The target is a HicB family protein from Desulforhabdus, possibly a single domain of it: MFALYQPDGGIFGVGETIEAARADAAEWLDGGLDEANRAEISSPDRHDTGNKLYIRECTERLAAAIRKEAGTVVFDINDKGMLDLVEVID

The starting binder is a 126-residue nanobody: EVQLQASGGGLVQAGGSLRLSCAASGRTDSIDVMAWFRQAPGKEREFVTAIKWSSGRTSYTDSVKGRFTISRDNAKNTVYLEMNSLKPEDTAVYYCATFVLDERYPKYRNFEKRYWGQGTQVTVSS

Folding the sequences together gives this model.
Amino acid sequence: MFALYQPDGGIFGVGETIEAARADAAEWLDGGLDEANRAEISSPDRHDTGNKLYIRECTERLAAAIRKEAGTVVFDINDKGMLDLVEVID
Amino acid sequence: EVQLQASGGGLVQAGGSLRLSCAASGRTDSIDVMAWFRQAPGKEREFVTAIKWSSGRTSYTDSVKGRFTISRDNAKNTVYLEMNSLKPEDTAVYYCATFVLDERYPKYRNFEKRYWGQGTQVTVSS
């Protein structure tokens, strides 16, 4: 699974491919697909800051939590360099 | 935009107690969640606990349930972490974090800004 996200913000889209994650995110971004297409594939730096959009591999459990849209999803980068679910706070 | 100041860390013997504080300042009117994370030497940062600002609902990682309590003082935009029955494995730098609603993106699909405080060291000796 892949996620399009801001490191200090939210997850805008998820998908089984990078293209699917961009397409999913385009529905939620002010700039639509143009903005989603500017997202960069993430480096392994776990402390990136800023409002830039990135794509990173994510776990299936994180993608499922995002699709459910139930409460605040806390996420972080795990020991494999993937975005993973930490907690859902509703 | 939001600044977080954590305090209250220190050295304590196993079985002891500490109370951490995290005060938020700046643009605090859209705080949604305040949380504590920790990072032990040579380990990944891990979630400890969080409180939903509007409801007071709390969440805890399994290893601290029954020993740690998060609470809030909305008037001071401050959260507290009461840590009891401390163990050497609780030794870490403790970071507070806040999740702030992003008004550019309506409340759906987790559109929140995350702000991090400076850490405070907690050391539990055996």
């Amino acid at each position: 699974m892949f996620a399009l996200y801001q490191p200090d913000g939210g997850i805008f889209g998820v998908g089984e491919t990078i293209e699917a994650a961009r397409a999913d995110a385009a529905e939620w971004l002010d700039g639509g697909l143009d903005e989603a297409n500017r997202a960069e594939i993430s480096s392994p730096d776990r402390h990136d800051t800023g409002n830039k959009l990135y794509i990173r591999e994510c776990t299936e459990r994180l993608a499922a939590a995002i699709r459910k849209e139930a409460g605040t999803v806390v996420f972080d980068i795990n020991d494999k360099g993937m975005l993973d679910l930490v907690e859902v706070i509703d | 935009e939001v600044q977080l100041q954590a305090s209250g860390g220190g050295l304590v013997q196993a079985g002891g107690s500490l109370r951490l504080s995290c005060a938020a300042s700046g643009r605090t009117d859209s705080i949604d969640v305040m949380a504590w994370f920790r990072q032990a030497p040579g380990k990944e940062r891990e979630f400890v606990t969080a409180i939903k600002w509007s409801s007071g609902r709390t969440s805890y990682t399994d290893s601290v349930k029954g020993r740690f309590t998060i609470s809030r003082d909305n008037a001071k935009n401050t959260v507290y972490l009461e840590m009891n029955s401390l163990k050497p494995e609780d030794t870490a730098v403790y970071y507070c974090a806040t999740f702030v609603l992003d008004e550019r993106y309506p409340k759906y699909r987790n559109f929140e800004k995350r702000y991090w405080g400076q850490g405070t060291q907690v050391t539990v000796s055996s």

The site offers two greasy patches, one at target F12 and W28 and another around V74, V86 and I89, with acidic residues nearby. The nanobody's CDR3 loop covers the first, while its framework and all three loops share the second. Numbering runs sequentially along each chain and follows no antibody scheme. All structures and outcomes here are predictions from modeled complexes, not measurements.

Each variant edits the baseline, meaning the best design so far.

## Variant 1

What do R57L, Y108M and K113V do together? Binder R57 forms a salt bridge with target D90, Y108 rests against target W28, and K113 hydrogen-bonds to target N51.

The trio is predicted to impair binding. No reliable complex emerges, so the cause is unclear, though removing two positive charges may suit this acidic site poorly.

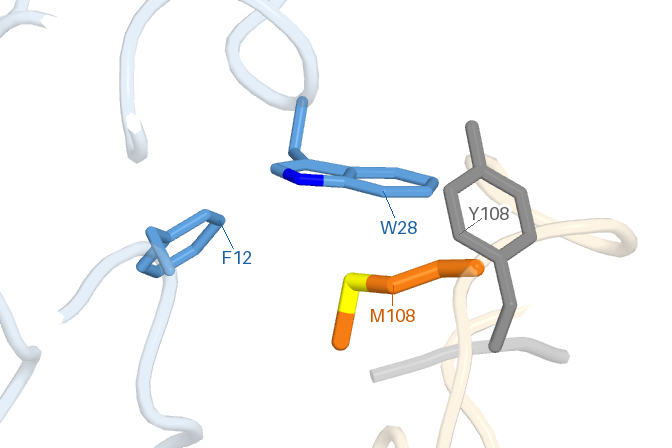
Y108M is overlaid near target F12 and W28, with the old side chain gray, the new one orange and target residues blue. The close-ups each come from a single predicted structure, whose polar contacts are dashed; only those that persist from model to model count as bonds in the text.

## Variant 2

How do S59H and Y105W fare, given that S59 hydrogen-bonds to target E87 and Y105 lies against target F12?

Predicted affinity is about the same, and the baseline stays. The tryptophan spreads across target F12, W28 and L29, and the histidine meets target I89. Hydrogen bonds to target E87 and N51 disappear, perhaps offsetting the extra packing.

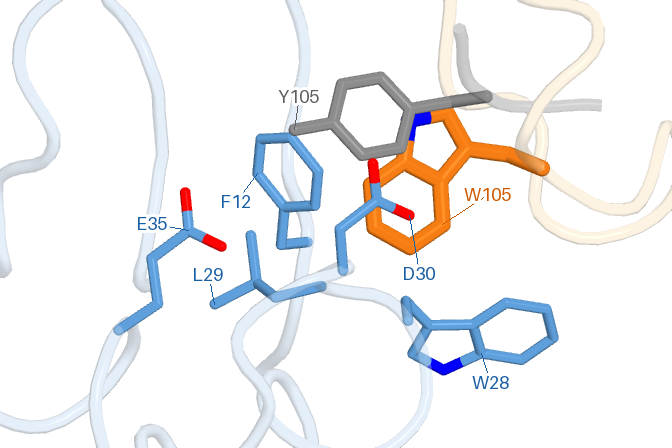
Y105W is shown with target F12, W28 and L29.

## Variant 3

Binder F111 sits on target F12 and W28, and K113 bonds to target N51. What comes of F111M and K113R?

The calculation has no real preference, so neither edit is kept. Methionine holds target F12 but lets go of W28, while arginine hydrogen-bonds to target Q6, N51 and the G50 backbone. The polar gain may balance the lost aromatic contact.

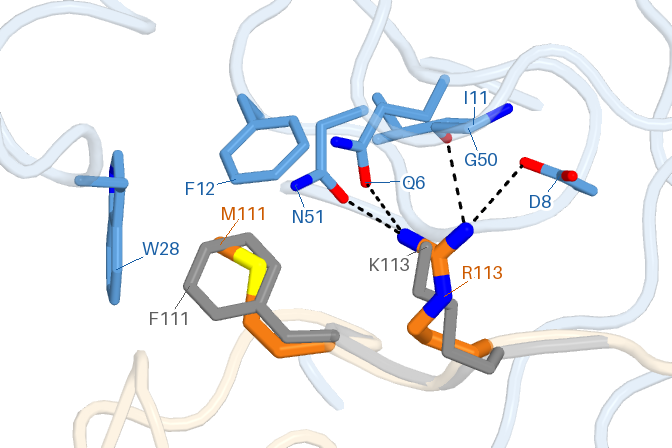
K113R and F111M appear with target Q6, F12, W28 and N51.

## Variant 4

What about R57N and F99Y, which replace the arginine paired with target D90 and the phenylalanine resting on target V74?

They are expected to enhance affinity, and both enter the baseline. N57 only grazes target I89 and D90, while Y99 keeps the contact with target V74. Elsewhere, binder R114 gains a salt bridge with target D8 and stops packing against target F75. That rearrangement may contribute, but neither edit can be credited alone.

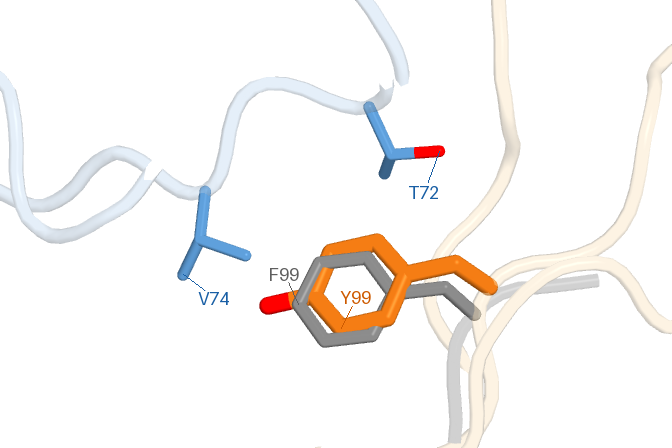
F99Y is shown beside target T72 and V74.

## Variant 5

Binder D32 hydrogen-bonds to target T72, Y99 leans on target V74, and N110 brushes target V73. Where do D32N, Y99F and N110H lead?

Predicted affinity is lower. Locally things look sound: N32 keeps the bond, F99 contacts target T72 and V74, and H110 reaches target I66, E69 and the G71 backbone. However, binder R114 loses its salt bridge with target D8, which may outweigh those additions.

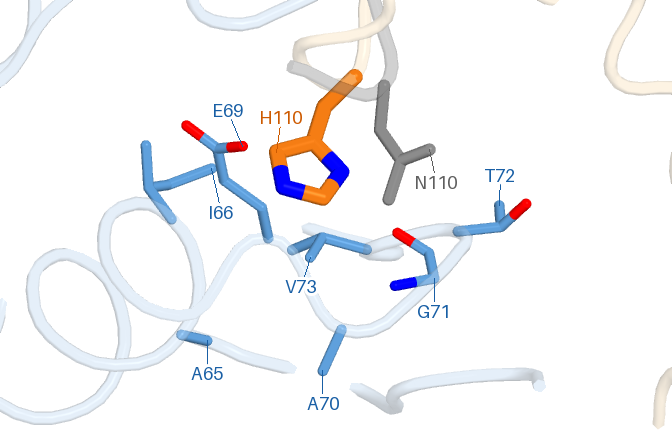
N110H is shown among target I66, E69, G71 and V73.

## Variant 6

Do N57I and K113N matter, when N57 only skims target I89 and D90, and K113 now just skims target D8 and G9?

The pair is expected to hurt. I57 stays in faint contact with target D90, as does N113 with target D8 and G9, so the contacts do not explain the result.

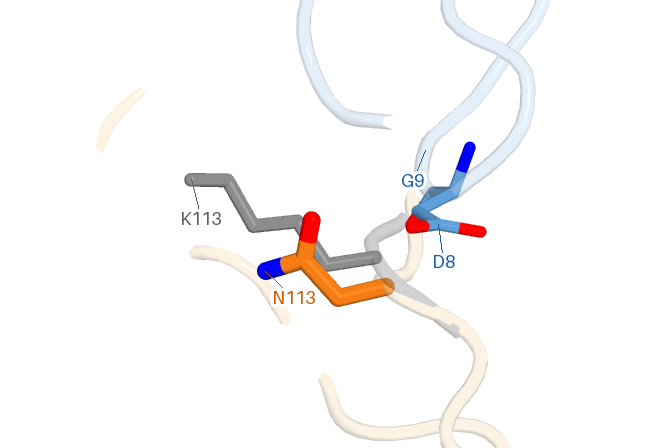
K113N appears next to target D8 and G9.

## Variant 7

What follows from S55T and Y105L? Binder S55 hardly reaches target D90, whereas Y105 in this baseline covers target F12, W28 and L29.

The calculation disfavors this variant. T55 is as peripheral as the serine was, but L105 retains only a light touch on target W28. Leucine probably lacks the reach and flat face needed to cover this patch.

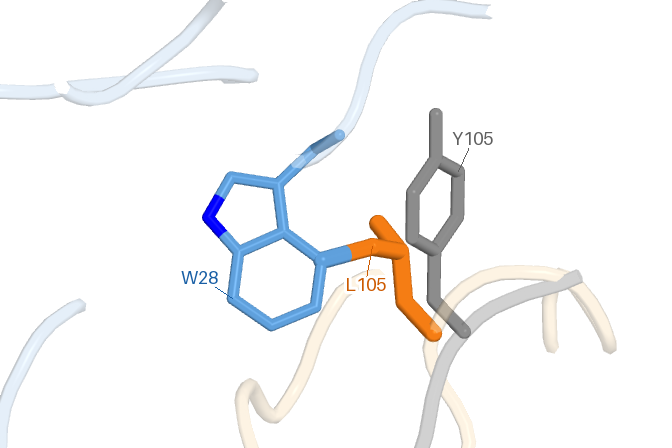
Y105L is overlaid beside target W28.

## Variant 8

Binder K52 hydrogen-bonds to target T72 and lies along target I89 and D90, while Y108 grazes target E69. How does the design take K52Y and Y108E?

These edits are predicted to impair binding. Y52 keeps only the contact with target I89, and E108 remains at the fringe of target E69. The lost lysine contacts could be responsible, as could placing one acid near another.

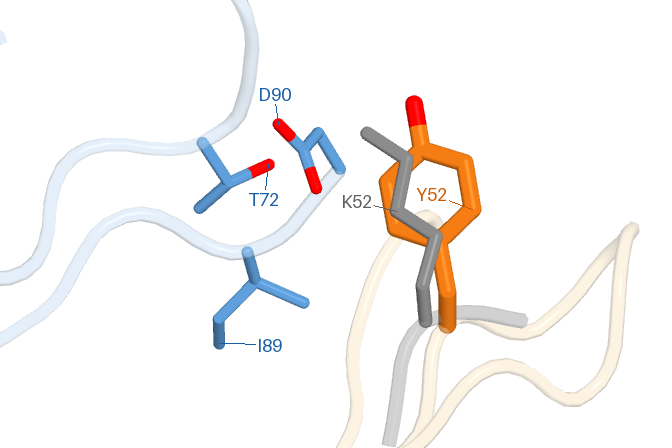
K52Y is shown with target T72, I89 and D90.

## Variant 9

What is the effect of Y99D, Y108T and N110T? Y99 rests on target V74, while Y108 and N110 lightly touch target E69 and V73, respectively.

The set is expected to reduce affinity. D99 scarcely reaches target T72, and neither threonine finds a lasting partner. Binder R45 also loses its salt bridge with target D76, and packing on target F12 and I11 thins. A short, charged aspartate is likely a poor substitute for a ring beside valine.

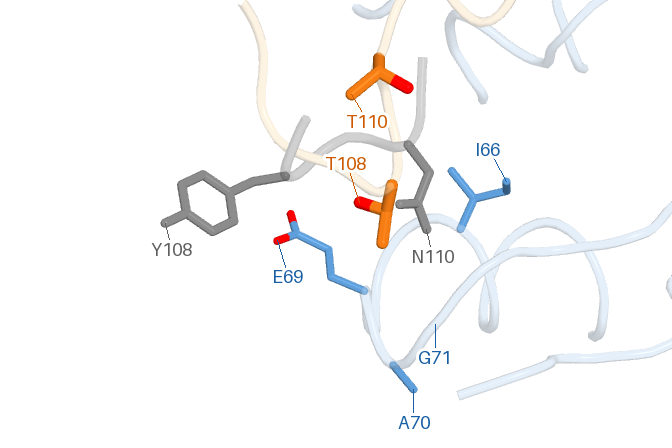
N110T and Y108T are overlaid near target I66, E69 and G71.

## Variant 10

Binder D32 bonds to target T72. R109 forms salt bridges with target D24 and E69, lies against W28 and hydrogen-bonds to the F12 backbone. What happens with D32P and R109G?

Predicted affinity is far lower, and the model finds no dependable arrangement. Glycine cannot replace arginine's charge and packing, and proline cannot hydrogen-bond through its side chain, so either edit could be costly.

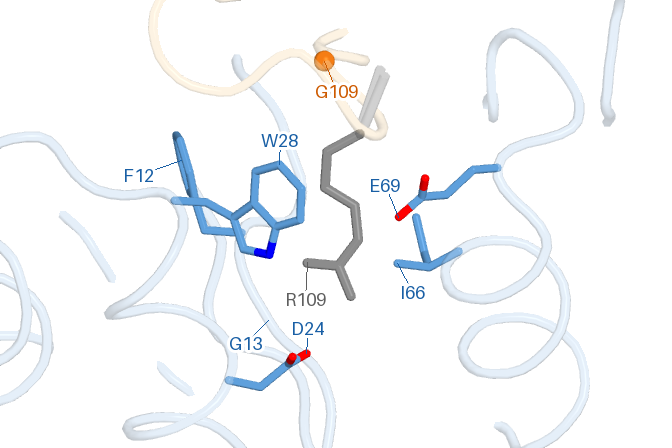
R109G is overlaid among target F12, D24, W28 and E69.

## Variant 11

How do S55P, Y105R and F111L play out? S55 is at the edge of target D90, Y105 covers target F12, W28 and L29, and F111 contacts target I11, F12 and W28.

Together they are expected to hurt. P55 has no stable contact, R105 gives up target L29 while bonding to the W28 backbone, and L111 loses target W28. Target D8 also loses its salt bridge with binder R114 and hydrogen bond with binder W116. The cost plausibly comes from several of these losses.

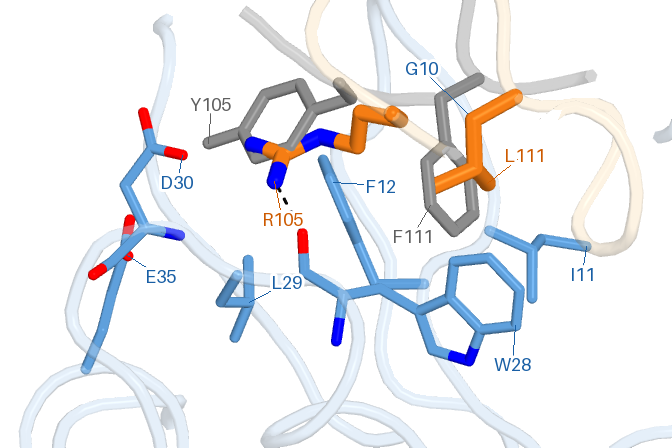
Y105R and F111L appear with target I11, F12, W28 and L29.

## Variant 12

Binder A50 just reaches target I89, and R104 makes a salt bridge with target D30. What do A50L and R104Q bring?

The combination is disfavored by the calculation. L50 presses against target E87 and I89, but binder V33 stops packing on target T72, and binder K52 on target D90. Q104 loses the salt bridge. The bulkier leucine may be displacing its neighbors, although the two edits cannot be separated.

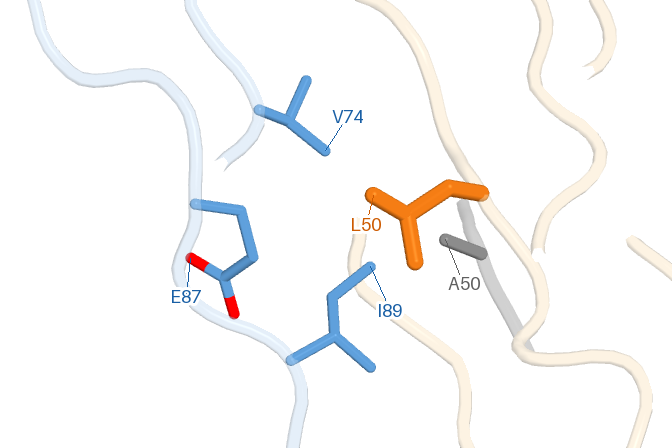
A50L is shown with target V74, E87 and I89.

## Variant 13

What if S55G and Y99H replace the serine brushing target D90 and the tyrosine on target V74?

This is predicted to impair binding severely. There is no trustworthy complex to inspect, but a smaller, more polar ring may suit the valine poorly, and glycine may loosen CDR2.

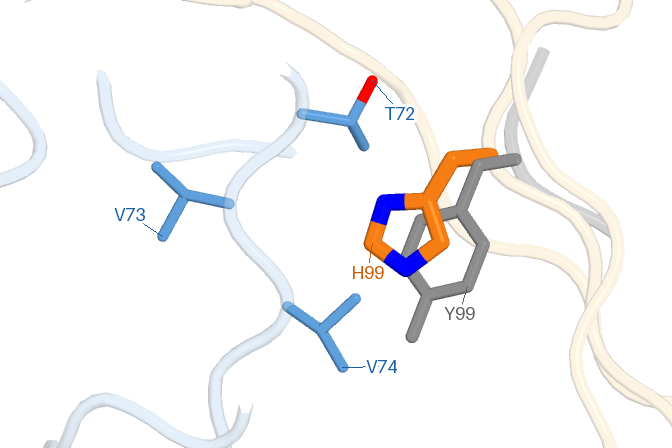
Y99H appears beside target T72, V73 and V74.

## Variant 14

Binder D32 and S59 hydrogen-bond to target T72 and E87, respectively, and Y105 spans target F12, W28 and L29. How do D32Y, S59I and Y105F compare?

They are expected to reduce affinity sharply, and the binder's placement becomes uncertain. Phenylalanine preserves the ring at 105, so suspicion falls more on swapping two small polar residues for bulkier ones, though that is only an inference.

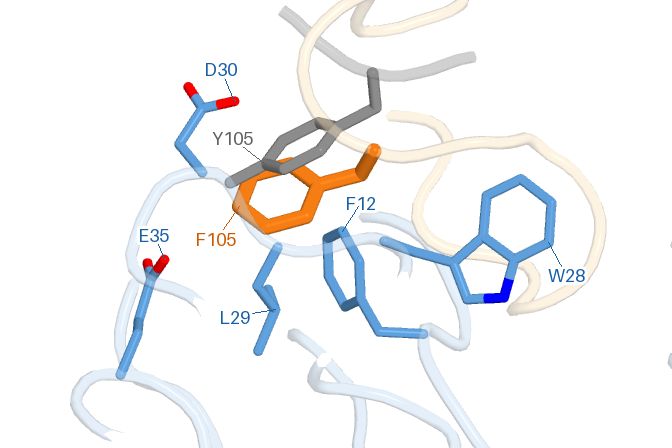
Y105F is overlaid near target F12, W28, L29 and E35.

## Variant 15

What do D32H and Y99N do to a design in which D32 bonds to target T72 and Y99 contacts target V74?

The calculation strongly disfavors them and yields no reliable structure. Both positions face the same target strand, so the edits may remove a polar anchor and its neighboring packing at once.

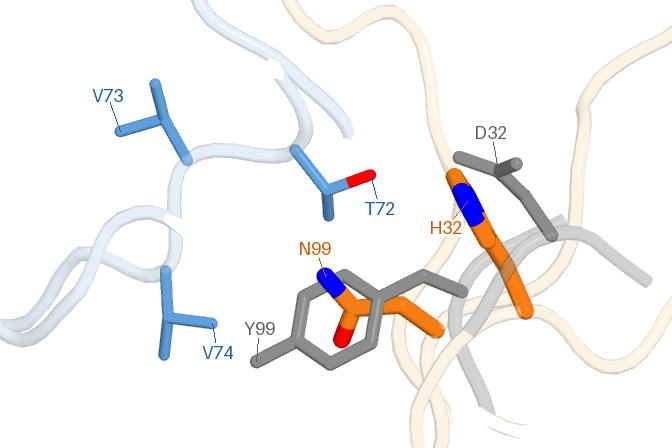
D32H and Y99N are shown along target T72, V73 and V74.

## Variant 16

Binder S59 hydrogen-bonds to target E87, while S30 and L101 have no persistent target contact. What results from S30G, S59K and L101P?

The edits are predicted to improve binding, and all three join the baseline. K59 lies along target E87 and I89, while G30 and P101 stay off the target. Binder R45 loses its salt bridge with target D76, and Y99 its packing on target V74. Lysine's long chain and charge may suit this acidic edge, or the other edits may reshape the loops. The contacts do not settle it.

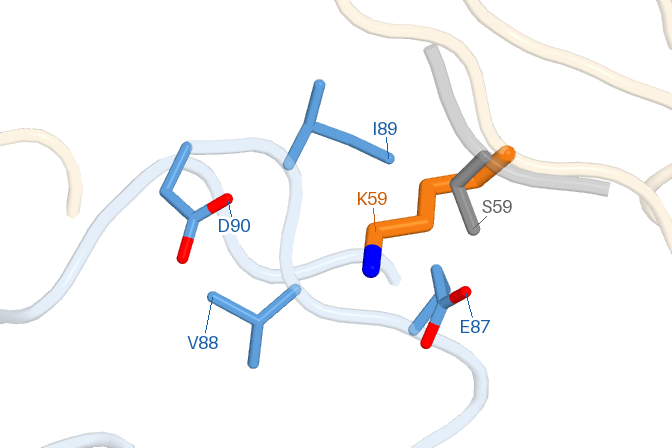
S59K appears with target E87, I89 and D90.

## Variant 17

Where do R104D and Y108K take the design? R104 is salt-bridged to target D30, and Y108 now rests against target W28 and E69.

Predicted affinity is higher, so both are carried forward. D104 hardly touches target D30, and K108 keeps the contact with target W28. Binder Y105 gains packing on target L29, and binder E112 a backbone hydrogen bond with target G10. A better-seated CDR3 may more than repay the lost salt bridge.

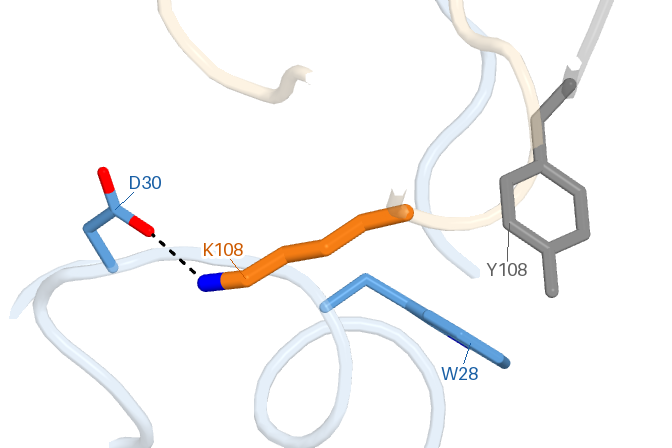
Y108K is overlaid near target W28 and D30.

## Variant 18

Binder K59 lies along target E87 and I89, and E112 hydrogen-bonds to target T72 and, backbone to backbone, to G10. What about K59S and E112G?

The pair is expected to hurt, leaving the baseline unchanged. S59 recovers its bond to target E87 but misses I89. G112 loses both hydrogen bonds, and binder F111 slips off target W28. Despite some new CDR2 contacts, glycine may leave this part of CDR3 too flexible.

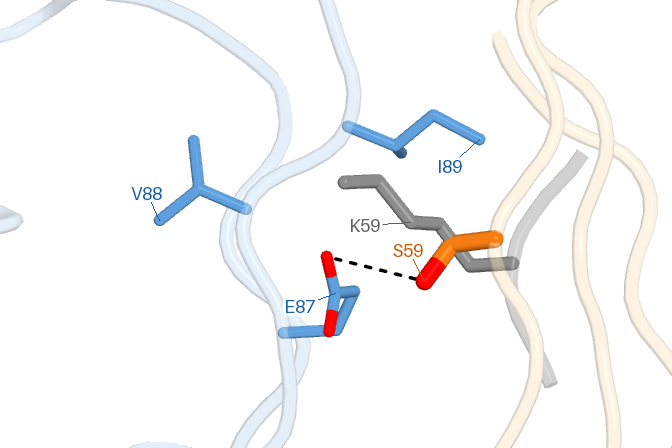
K59S is shown beside target E87, V88 and I89.

## What this target wants

The best design is variant 17, which carries S30G, R57N, S59K, F99Y, L101P, R104D and Y108K. Its interface is confidently modeled, and its predicted binding is far better than the starting nanobody's.

Its sequence is: EVQLQASGGGLVQAGGSLRLSCAASGRTDGIDVMAWFRQAPGKEREFVTAIKWSSGNTKYTDSVKGRFTISRDNAKNTVYLEMNSLKPEDTAVYYCATYVPDEDYPKKRNFEKRYWGQGTQVTVSS

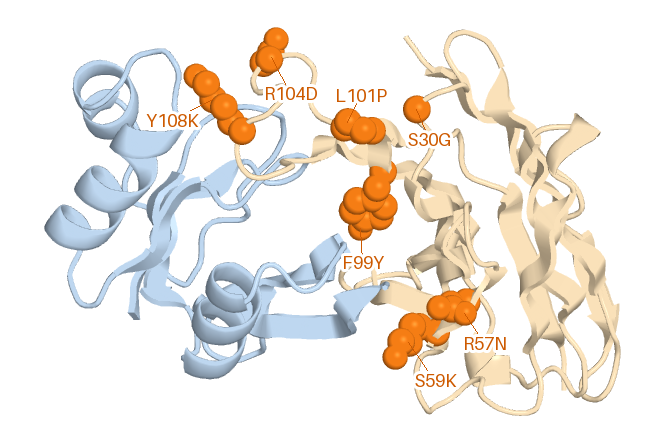
The final complex shows the target in pale blue and the binder in pale orange, with side chains that differ from the start as orange spheres.

The predictions favor broad coverage of target F12, W28 and L29 by CDR3. That means a large aromatic at binder 105 and a hydrophobic residue at 111. Tyrosine and phenylalanine fill these roles, with tryptophan and methionine, respectively, tolerated in the combinations tried. Binder R109 adds packing on target W28 and a salt bridge with E69, while binder E112, R114 and W116 hydrogen-bond to the target loop from P7 to G10.

At the other patch, the favored design keeps binder V33, F37, F47 and a small A50 over target V74, V86 and I89, with binder D32 and Y99 against target T72. It places lysines at 52 and 59, where long, positive side chains can lie along an acidic edge.

The calculations disfavor variants that replace D32, strip R109 or E112 down to glycine, put smaller polar residues at 99, or crowd position 50. Since edits always come in groups, these are patterns and not isolated effects. Individual contacts can also mislead: the salt bridges from binder 57 and 104 both vanish in variants with higher predicted affinity.